The binder covers a mostly helical surface of a bacterial lactoylglutathione lyase. One alanine-rich helix supplies most of the site, its small side chains interspersed with lysine, aspartate, methionine and glutamine. Flanking loops and a neighbouring helix complete the patch.

Target sequence: MRIAHVALWTADLDGLCRFWADTFGAVVGDLYESARRPGFCSRFLTLKGGPSIEVMQGPWITREVLQERQGYAHLALSLGSRKAVDAMAAQAAASGILISPARMTGDGFYEAVLKDPDGNLIEITV

The starting design is a 77-residue minibinder that meets this surface with its second and third helices.

Starting sequence: SSNLSPEEQLQRLIEEDPDFAFIYYMFQRSLERADAAPSGEERRRKRRRVVEAFREVFEDYRRENGVKFDLLEAILQ

Computed backbone of the complex, before any changes:
Amino acid sequence: MRIAHVALWTADLDGLCRFWADTFGAVVGDLYESARRPGFCSRFLTLKGGPSIEVMQGPWITREVLQERQGYAHLALSLGSRKAVDAMAAQAAASGILISPARMTGDGFYEAVLKDPDGNLIEITV
Amino acid sequence: SSNLSPEEQLQRLIEEDPDFAFIYYMFQRSLERADAAPSGEERRRKRRRVVEAFREVFEDYRRENGVKFDLLEAILQ
Repeated sequence: MRIAHVALWTADLDGLCRFWADTFGAVVGDLYESARRPGFCSRFLTLKGGPSIEVMQGPWITREVLQERQGYAHLALSLGSRKAVDAMAAQAAASGILISPARMTGDGFYEAVLKDPDGNLIEITV
Repeated sequence: SSNLSPEEQLQRLIEEDPDFAFIYYMFQRSLERADAAPSGEERRRKRRRVVEAFREVFEDYRRENGVKFDLLEAILQ
């Protein structure tokens, strides 16, 4: 058993897809448009490993101020090395999207935290 | 090796060390994004942010791998 994909709602499908492609090298799949739910559209993002990511937009989705809530908190991406984490954290810092600098956590992980264009937290780790 | 310039040694690091190549190409992509900014002032500001953000990354690599010259200085020449 493995996670096949995770899904994210967004108010800007193209913007979020560009972010994943530019930041993580994700391959952006074809646009799906739902006949059953008018205005629903989605794309799948794929990385070299792990589950795919479904990015979804619909006219009922609006921007909101994100804060800690019950539910899913973040995605975590394994980059395979400390040097990869440090380099991506530096890129994120230069772009103004680094939330927490790369460090060893109290529970033994080397990680940094950045945000996507919607303010969702993305953890990068070894 | 004893007669290689810093620029020649840098090129060998890029070609032969995948860890350095990853850092180097992440840095170059970040500079390319900065250079796409619409004004010269914004481009200069964004380039400074990129250089500052990567300074420690390159310095850590330099120390860990026994490199005897400033990597950022060599890259930016």

All structures and binding outcomes here are computed predictions, not measurements. Each trial alters the current lead, meaning the best design so far, and is compared with it.

## Trial 1: D19G

Asp19, in the binder's second helix, rests against target Lys83. D19G in the binder is predicted to weaken binding greatly. No reliable bound arrangement emerges. Glycine removes a negative charge beside the lysine and may also loosen the helix.

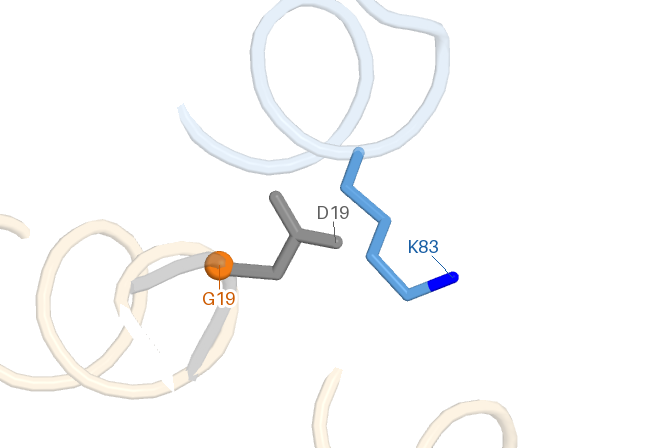
D19G overlaid on the earlier pose beside target Lys83, with the old side chain gray, the new residue orange and the target's residues blue. In every panel, a dashed line is a polar contact in that particular model; the discussion ignores those that don't recur across predictions.

## Trial 2: S30Q and R49M

Binder Ser30 hydrogen-bonds to target Gln91, while binder Arg49 grazes target Ala93, Ala94 and Gly96. If the binder takes on S30Q and R49M, its engagement will likely be severely impaired. The variant cannot be placed with confidence. The longer glutamine may fit poorly, but the two effects cannot be separated.

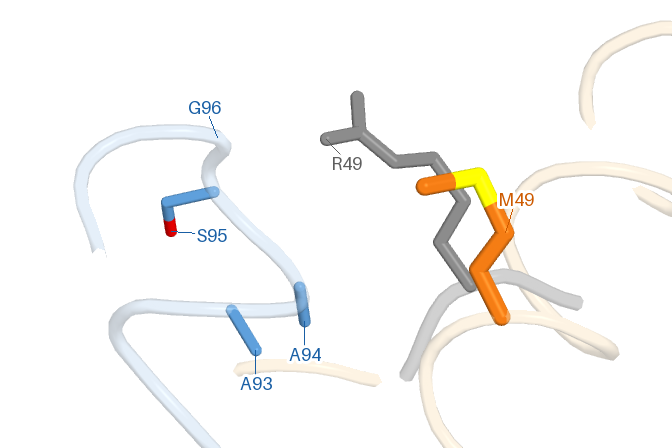
R49M near target Ala93, Ala94, Ser95 and Gly96.

## Trial 3: R33E and F54D

Binder Arg33 hydrogen-bonds to the backbone of target Asp22, and binder Phe54 covers target Ala87, Ala90 and Gln91. With R33E and F54D, predicted binding goes down sharply. No convincing complex forms. Either new carboxylate could be responsible, one by repelling Asp22, the other by burying charge against alanines.

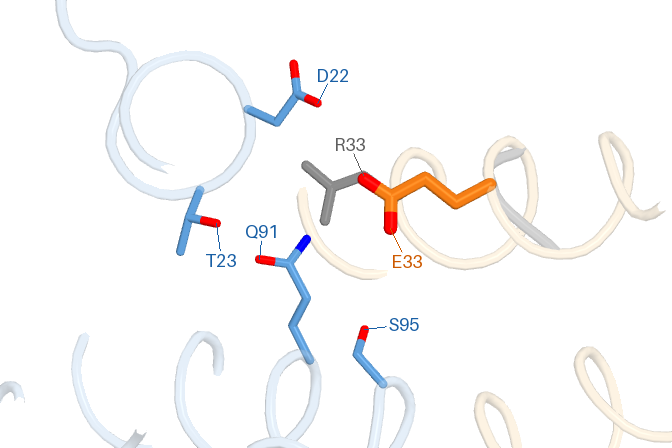
R33E overlaid on the earlier pose, near target Asp22, Thr23, Gln91 and Ser95.

## Trial 4: F54Y

F54Y adds a hydroxyl to the binder ring lying on target Ala87, Ala90 and Gln91. This change is predicted to weaken binding greatly. The binder's position becomes uncertain, perhaps because the hydroxyl finds neither room nor a hydrogen-bond partner.

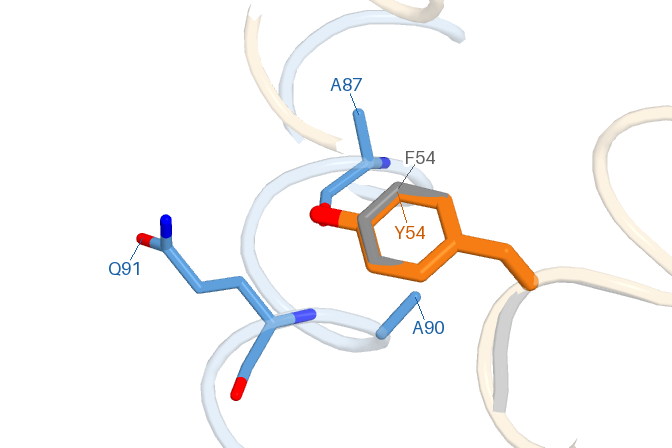
F54Y overlaid on the earlier pose, beside target Ala87, Ala90 and Gln91.

## Trial 5: I23Y

Ile23, in the binder's second helix, leans on target Lys83. If the binder takes on I23Y, its engagement will likely be much poorer. There is no dependable complex to inspect, but a rigid aromatic ring may be too bulky here.

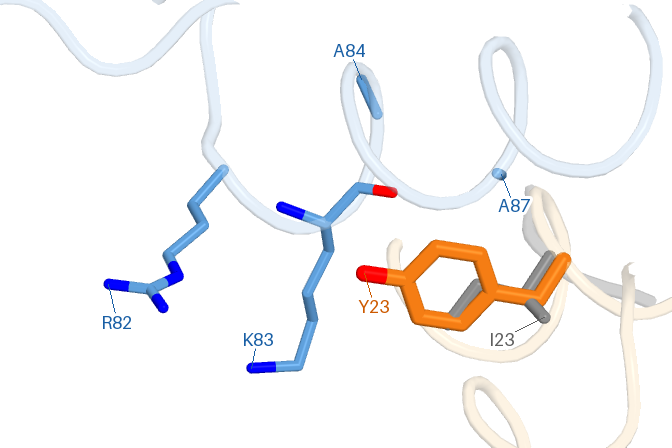
I23Y overlaid on the earlier pose, near target Arg82, Lys83, Ala84 and Ala87.

## Trial 6: M26F

One turn along, binder Met26 touches target Ala87, Met88 and Gln91. With M26F, modelled binding drops steeply. The binder finds no clear seat, which suggests that a broad ring cannot fit where flexible methionine does.

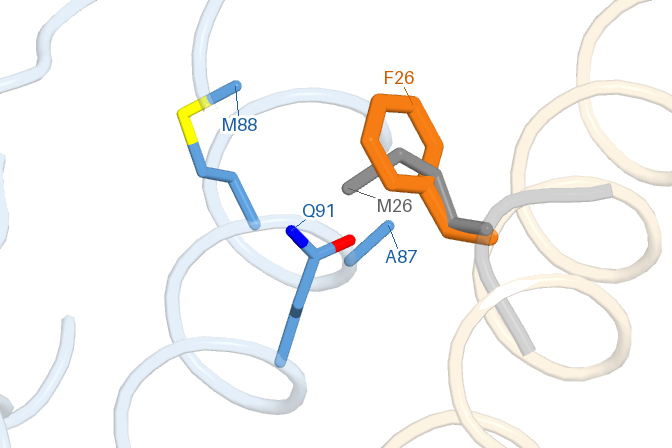
M26F beside target Ala87, Met88 and Gln91.

## Trial 7: V57H

Val57, in the binder's third helix, sits against target Asp86. V57H is predicted to weaken binding severely. The bound geometry is unresolved. Histidine is larger and more polar than valine and may disrupt close helix packing.

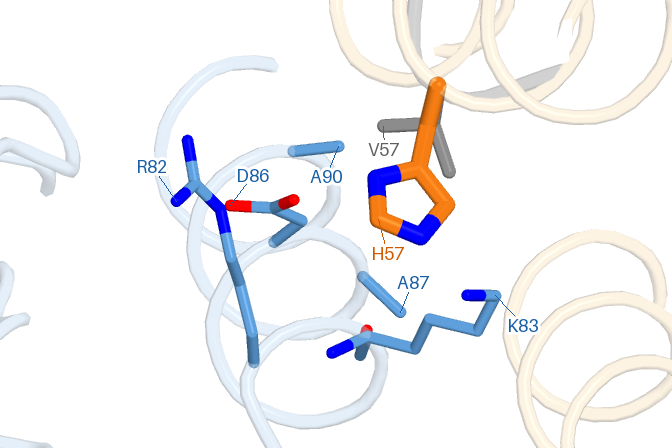
V57H overlaid on the earlier pose, near target Lys83, Asp86, Ala87 and Ala90.

## Trial 8: M26L

The current lead is still the starting design, with Met26 against target Ala87, Met88 and Gln91. If the binder takes on M26L, its engagement will likely be enhanced. This variant becomes the current lead.

Leu26 keeps Ala87 and Met88 but leaves Gln91. Binder Arg29 gains a salt bridge to target Asp22, binder Val57 reaches target Ala87, and binder Ile23 shifts from target Lys83 to Ala87. Binder Ser30 loses its hydrogen bond, and binder Arg33 its packing against Asp22. Compact, helix-friendly leucine plausibly lets the surfaces settle together better.

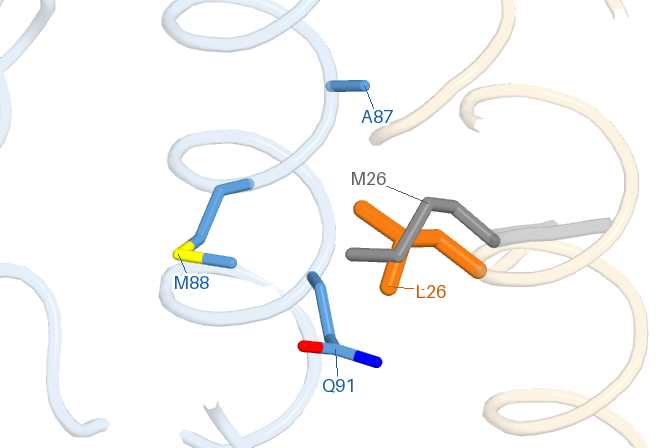
M26L beside target Ala87, Met88 and Gln91.

## Trial 9: R49I

Arg49, in the binder's third helix, now lies against target Ala94. With R49I, predicted binding stays about the same, and the change is not kept. Isoleucine touches the same alanine, suggesting that this contact needs no positive charge.

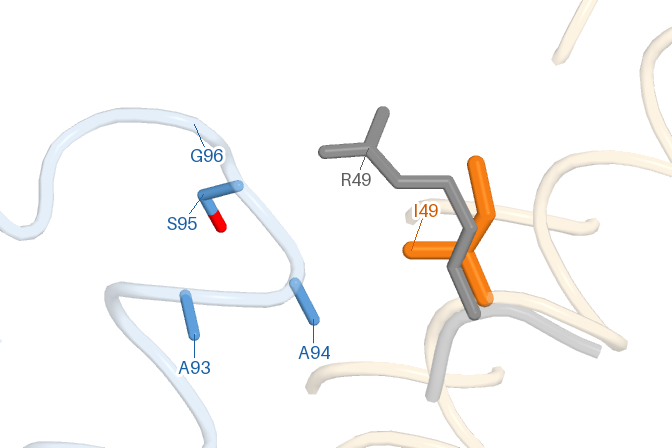
R49I near target Ala93, Ala94, Ser95 and Gly96.

## Trial 10: I23M and E32A

Binder Ile23 touches target Ala87, while Glu32, in the same binder helix, has no lasting target contact. Together, I23M and E32A are predicted to strengthen binding, and both are carried forward.

Met23 spans target Lys83 and Ala87, and binder Asp19 gains a hydrogen bond to target Ser81. Binder Asp60 no longer sits near the like-charged target Asp86, though binder Val57 loses Ala87. Methionine's flexible reach is a plausible explanation, but alanine may also stabilize the helix, so neither change earns sole credit.

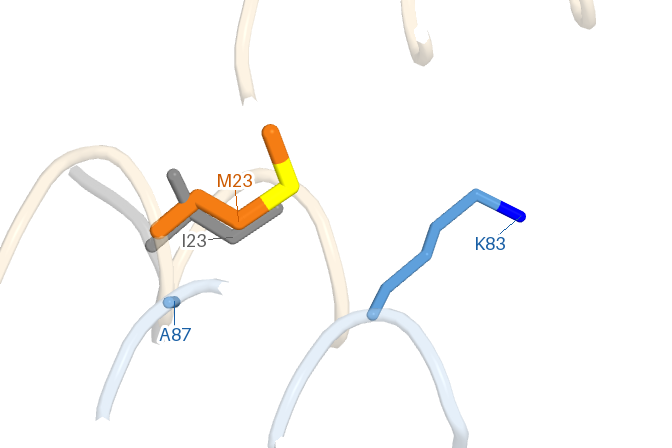
I23M beside target Lys83 and Ala87.

## Trial 11: L26F

Binder Leu26 nestles against target Ala87 and Met88. If the binder takes on L26F, its engagement will likely be badly impaired. As in trial 6, no trustworthy placement results, reinforcing the inference that the ring is too large.

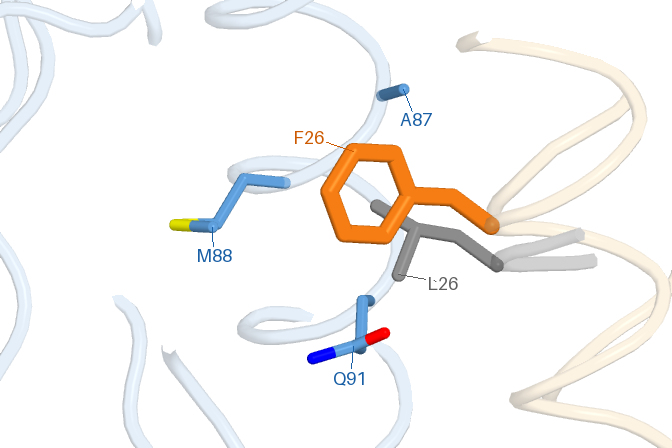
L26F beside target Ala87, Met88 and Gln91.

## Trial 12: L10V

Leu10, in the binder's first helix, makes no consistent contact with the target. With L10V, computed binding essentially stays put, as does the current lead. Val10 also lies off the interface. Binder Arg49 gains packing and a backbone hydrogen bond with target Ala94, without evident benefit.

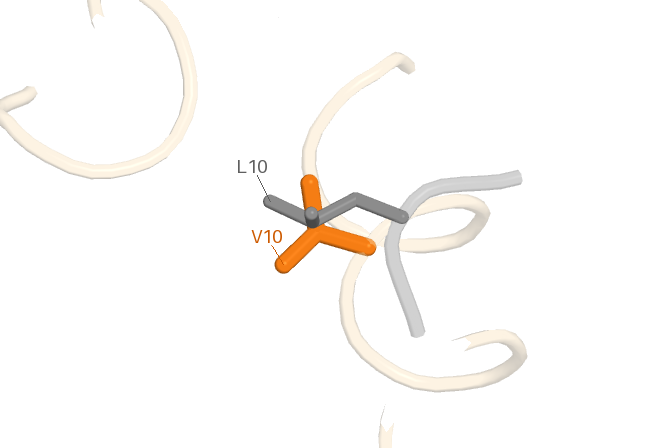
L10V, with no target residue close enough to draw.

## Trial 13: L13W

Leu13 is another first-helix binder residue without a regular target partner. L13W is predicted to strengthen binding and joins the current lead. The contacts do not explain why: Trp13 gains no partner, and binder Asp60 returns to the vicinity of target Asp86, a normally unfavorable pairing. An effect on the binder's own fold is possible.

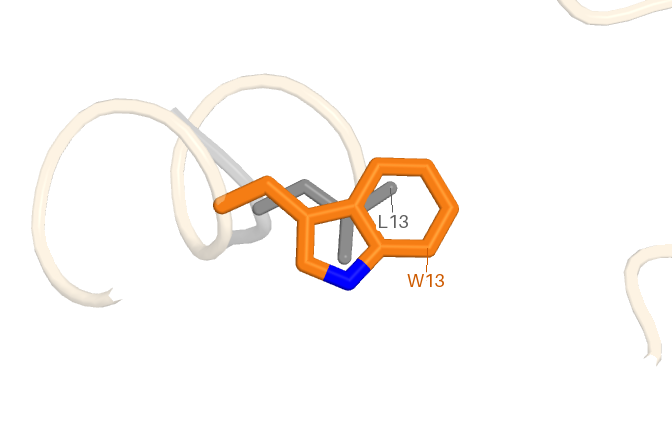
L13W, with no target residue near enough to show.

## Trial 14: V50A

Val50, in the binder's third helix, only brushes target Ala94. If the binder takes on V50A, its engagement will likely be greatly impaired.

Ala50 makes a backbone hydrogen bond with target Gln91, which binder Ser30 and Ala53 also engage, and binder Phe22 reaches target Met88. However, binder Met23, Ala53 and Phe54 lose target Lys83, Ala94 and Ala90, respectively. Valine may act as a spacer that keeps the helices aligned.

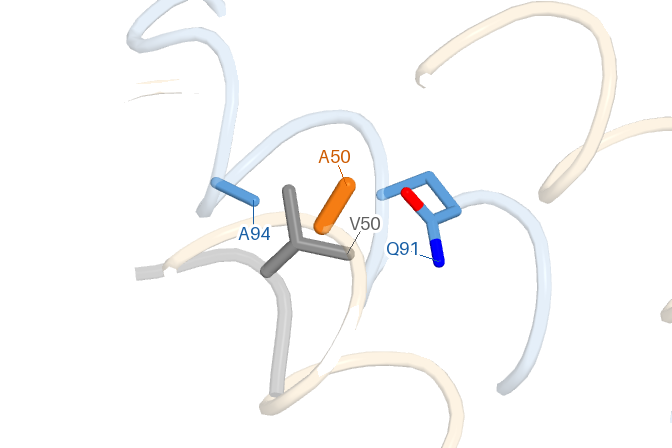
V50A near target Gln91 and Ala94.

## Trial 15: F54M

In the current lead, Phe54 lies over target Ala90 and Gln91. With F54M, expected binding goes down.

Met54 trades Ala90 for target Ala87. Binder Phe22, Leu26 and Arg29 pick up target Leu79, Gln91 and the Thr23 backbone, respectively, while binder Met23, Ala53 and Val57 lose target Lys83, Ala94 and Asp86. Methionine stays nonpolar but probably supports the surrounding packing less well than a flat ring.

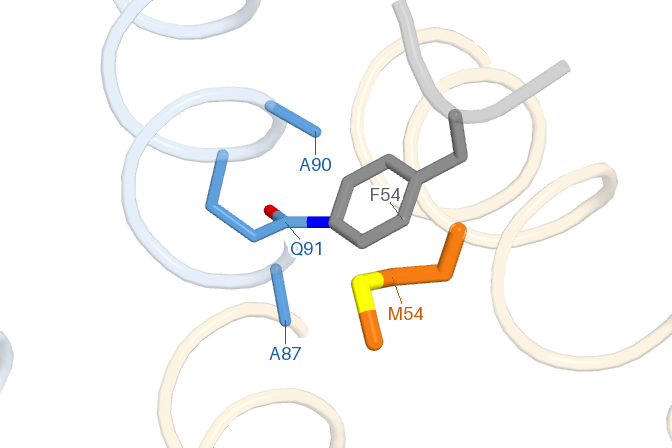
F54M beside target Ala87, Ala90 and Gln91.

## Trial 16: R49Y and F54H

Binder Arg49 hydrogen-bonds to the backbone of target Ala94, and binder Phe54 meets target Ala90 and Gln91. R49Y and F54H together are predicted to weaken binding greatly. No well-defined complex emerges. A polar ring at position 54 is a reasonable suspect, given F54Y, but Tyr49 may contribute.

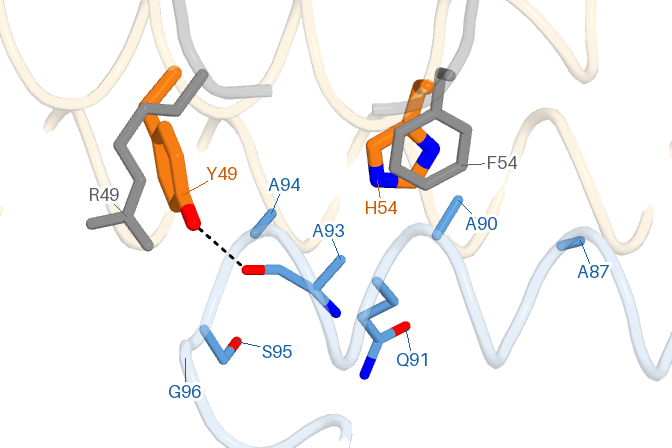
R49Y and F54H near target Ala87, Ala90, Gln91 and Ala94.

## The resulting design

The best design comes from trial 13 and carries L13W, I23M, M26L and E32A. It is predicted to bind far better than the start, with moderate confidence in the modelled interface.

Final sequence: SSNLSPEEQLQRWIEEDPDFAFMYYLFQRSLARADAAPSGEERRRKRRRVVEAFREVFEDYRRENGVKFDLLEAILQ

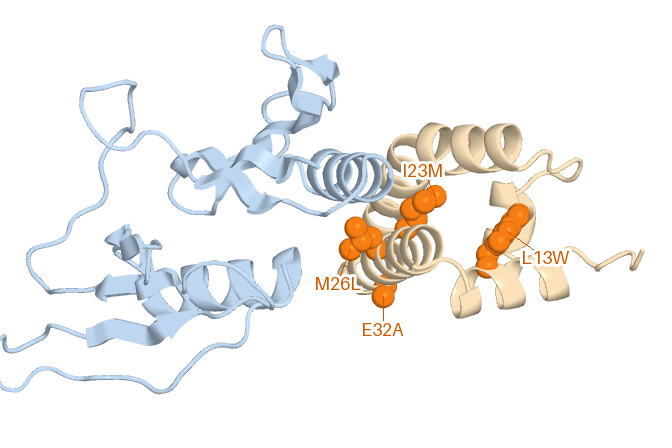
The final complex, with the target pale blue, the binder pale orange and side chains that differ from the start as orange spheres.

The predictions favor closely fitted nonpolar side chains against the target's alanine-rich helix. In the binder, that means leucine at 26 against target Ala87 and Met88, phenylalanine at 54 over target Ala90 and Gln91, and valines at 50 and 57. Methionine at 23 is favored, though tested only alongside E32A, as is tryptophan at 13, outside the interface.

Around this core, the favored design keeps polar partners: binder Asp19 by target Ser81 and Lys83, binder Glu64 in a salt bridge with Lys83, and binder Arg29 at target Asp22. Binder position 49 tolerates isoleucine. The predictions disfavor glycine at 19, alanine at 50, the bulky rings tried at 23, 26 and 57, and a more polar or more flexible replacement for Phe54.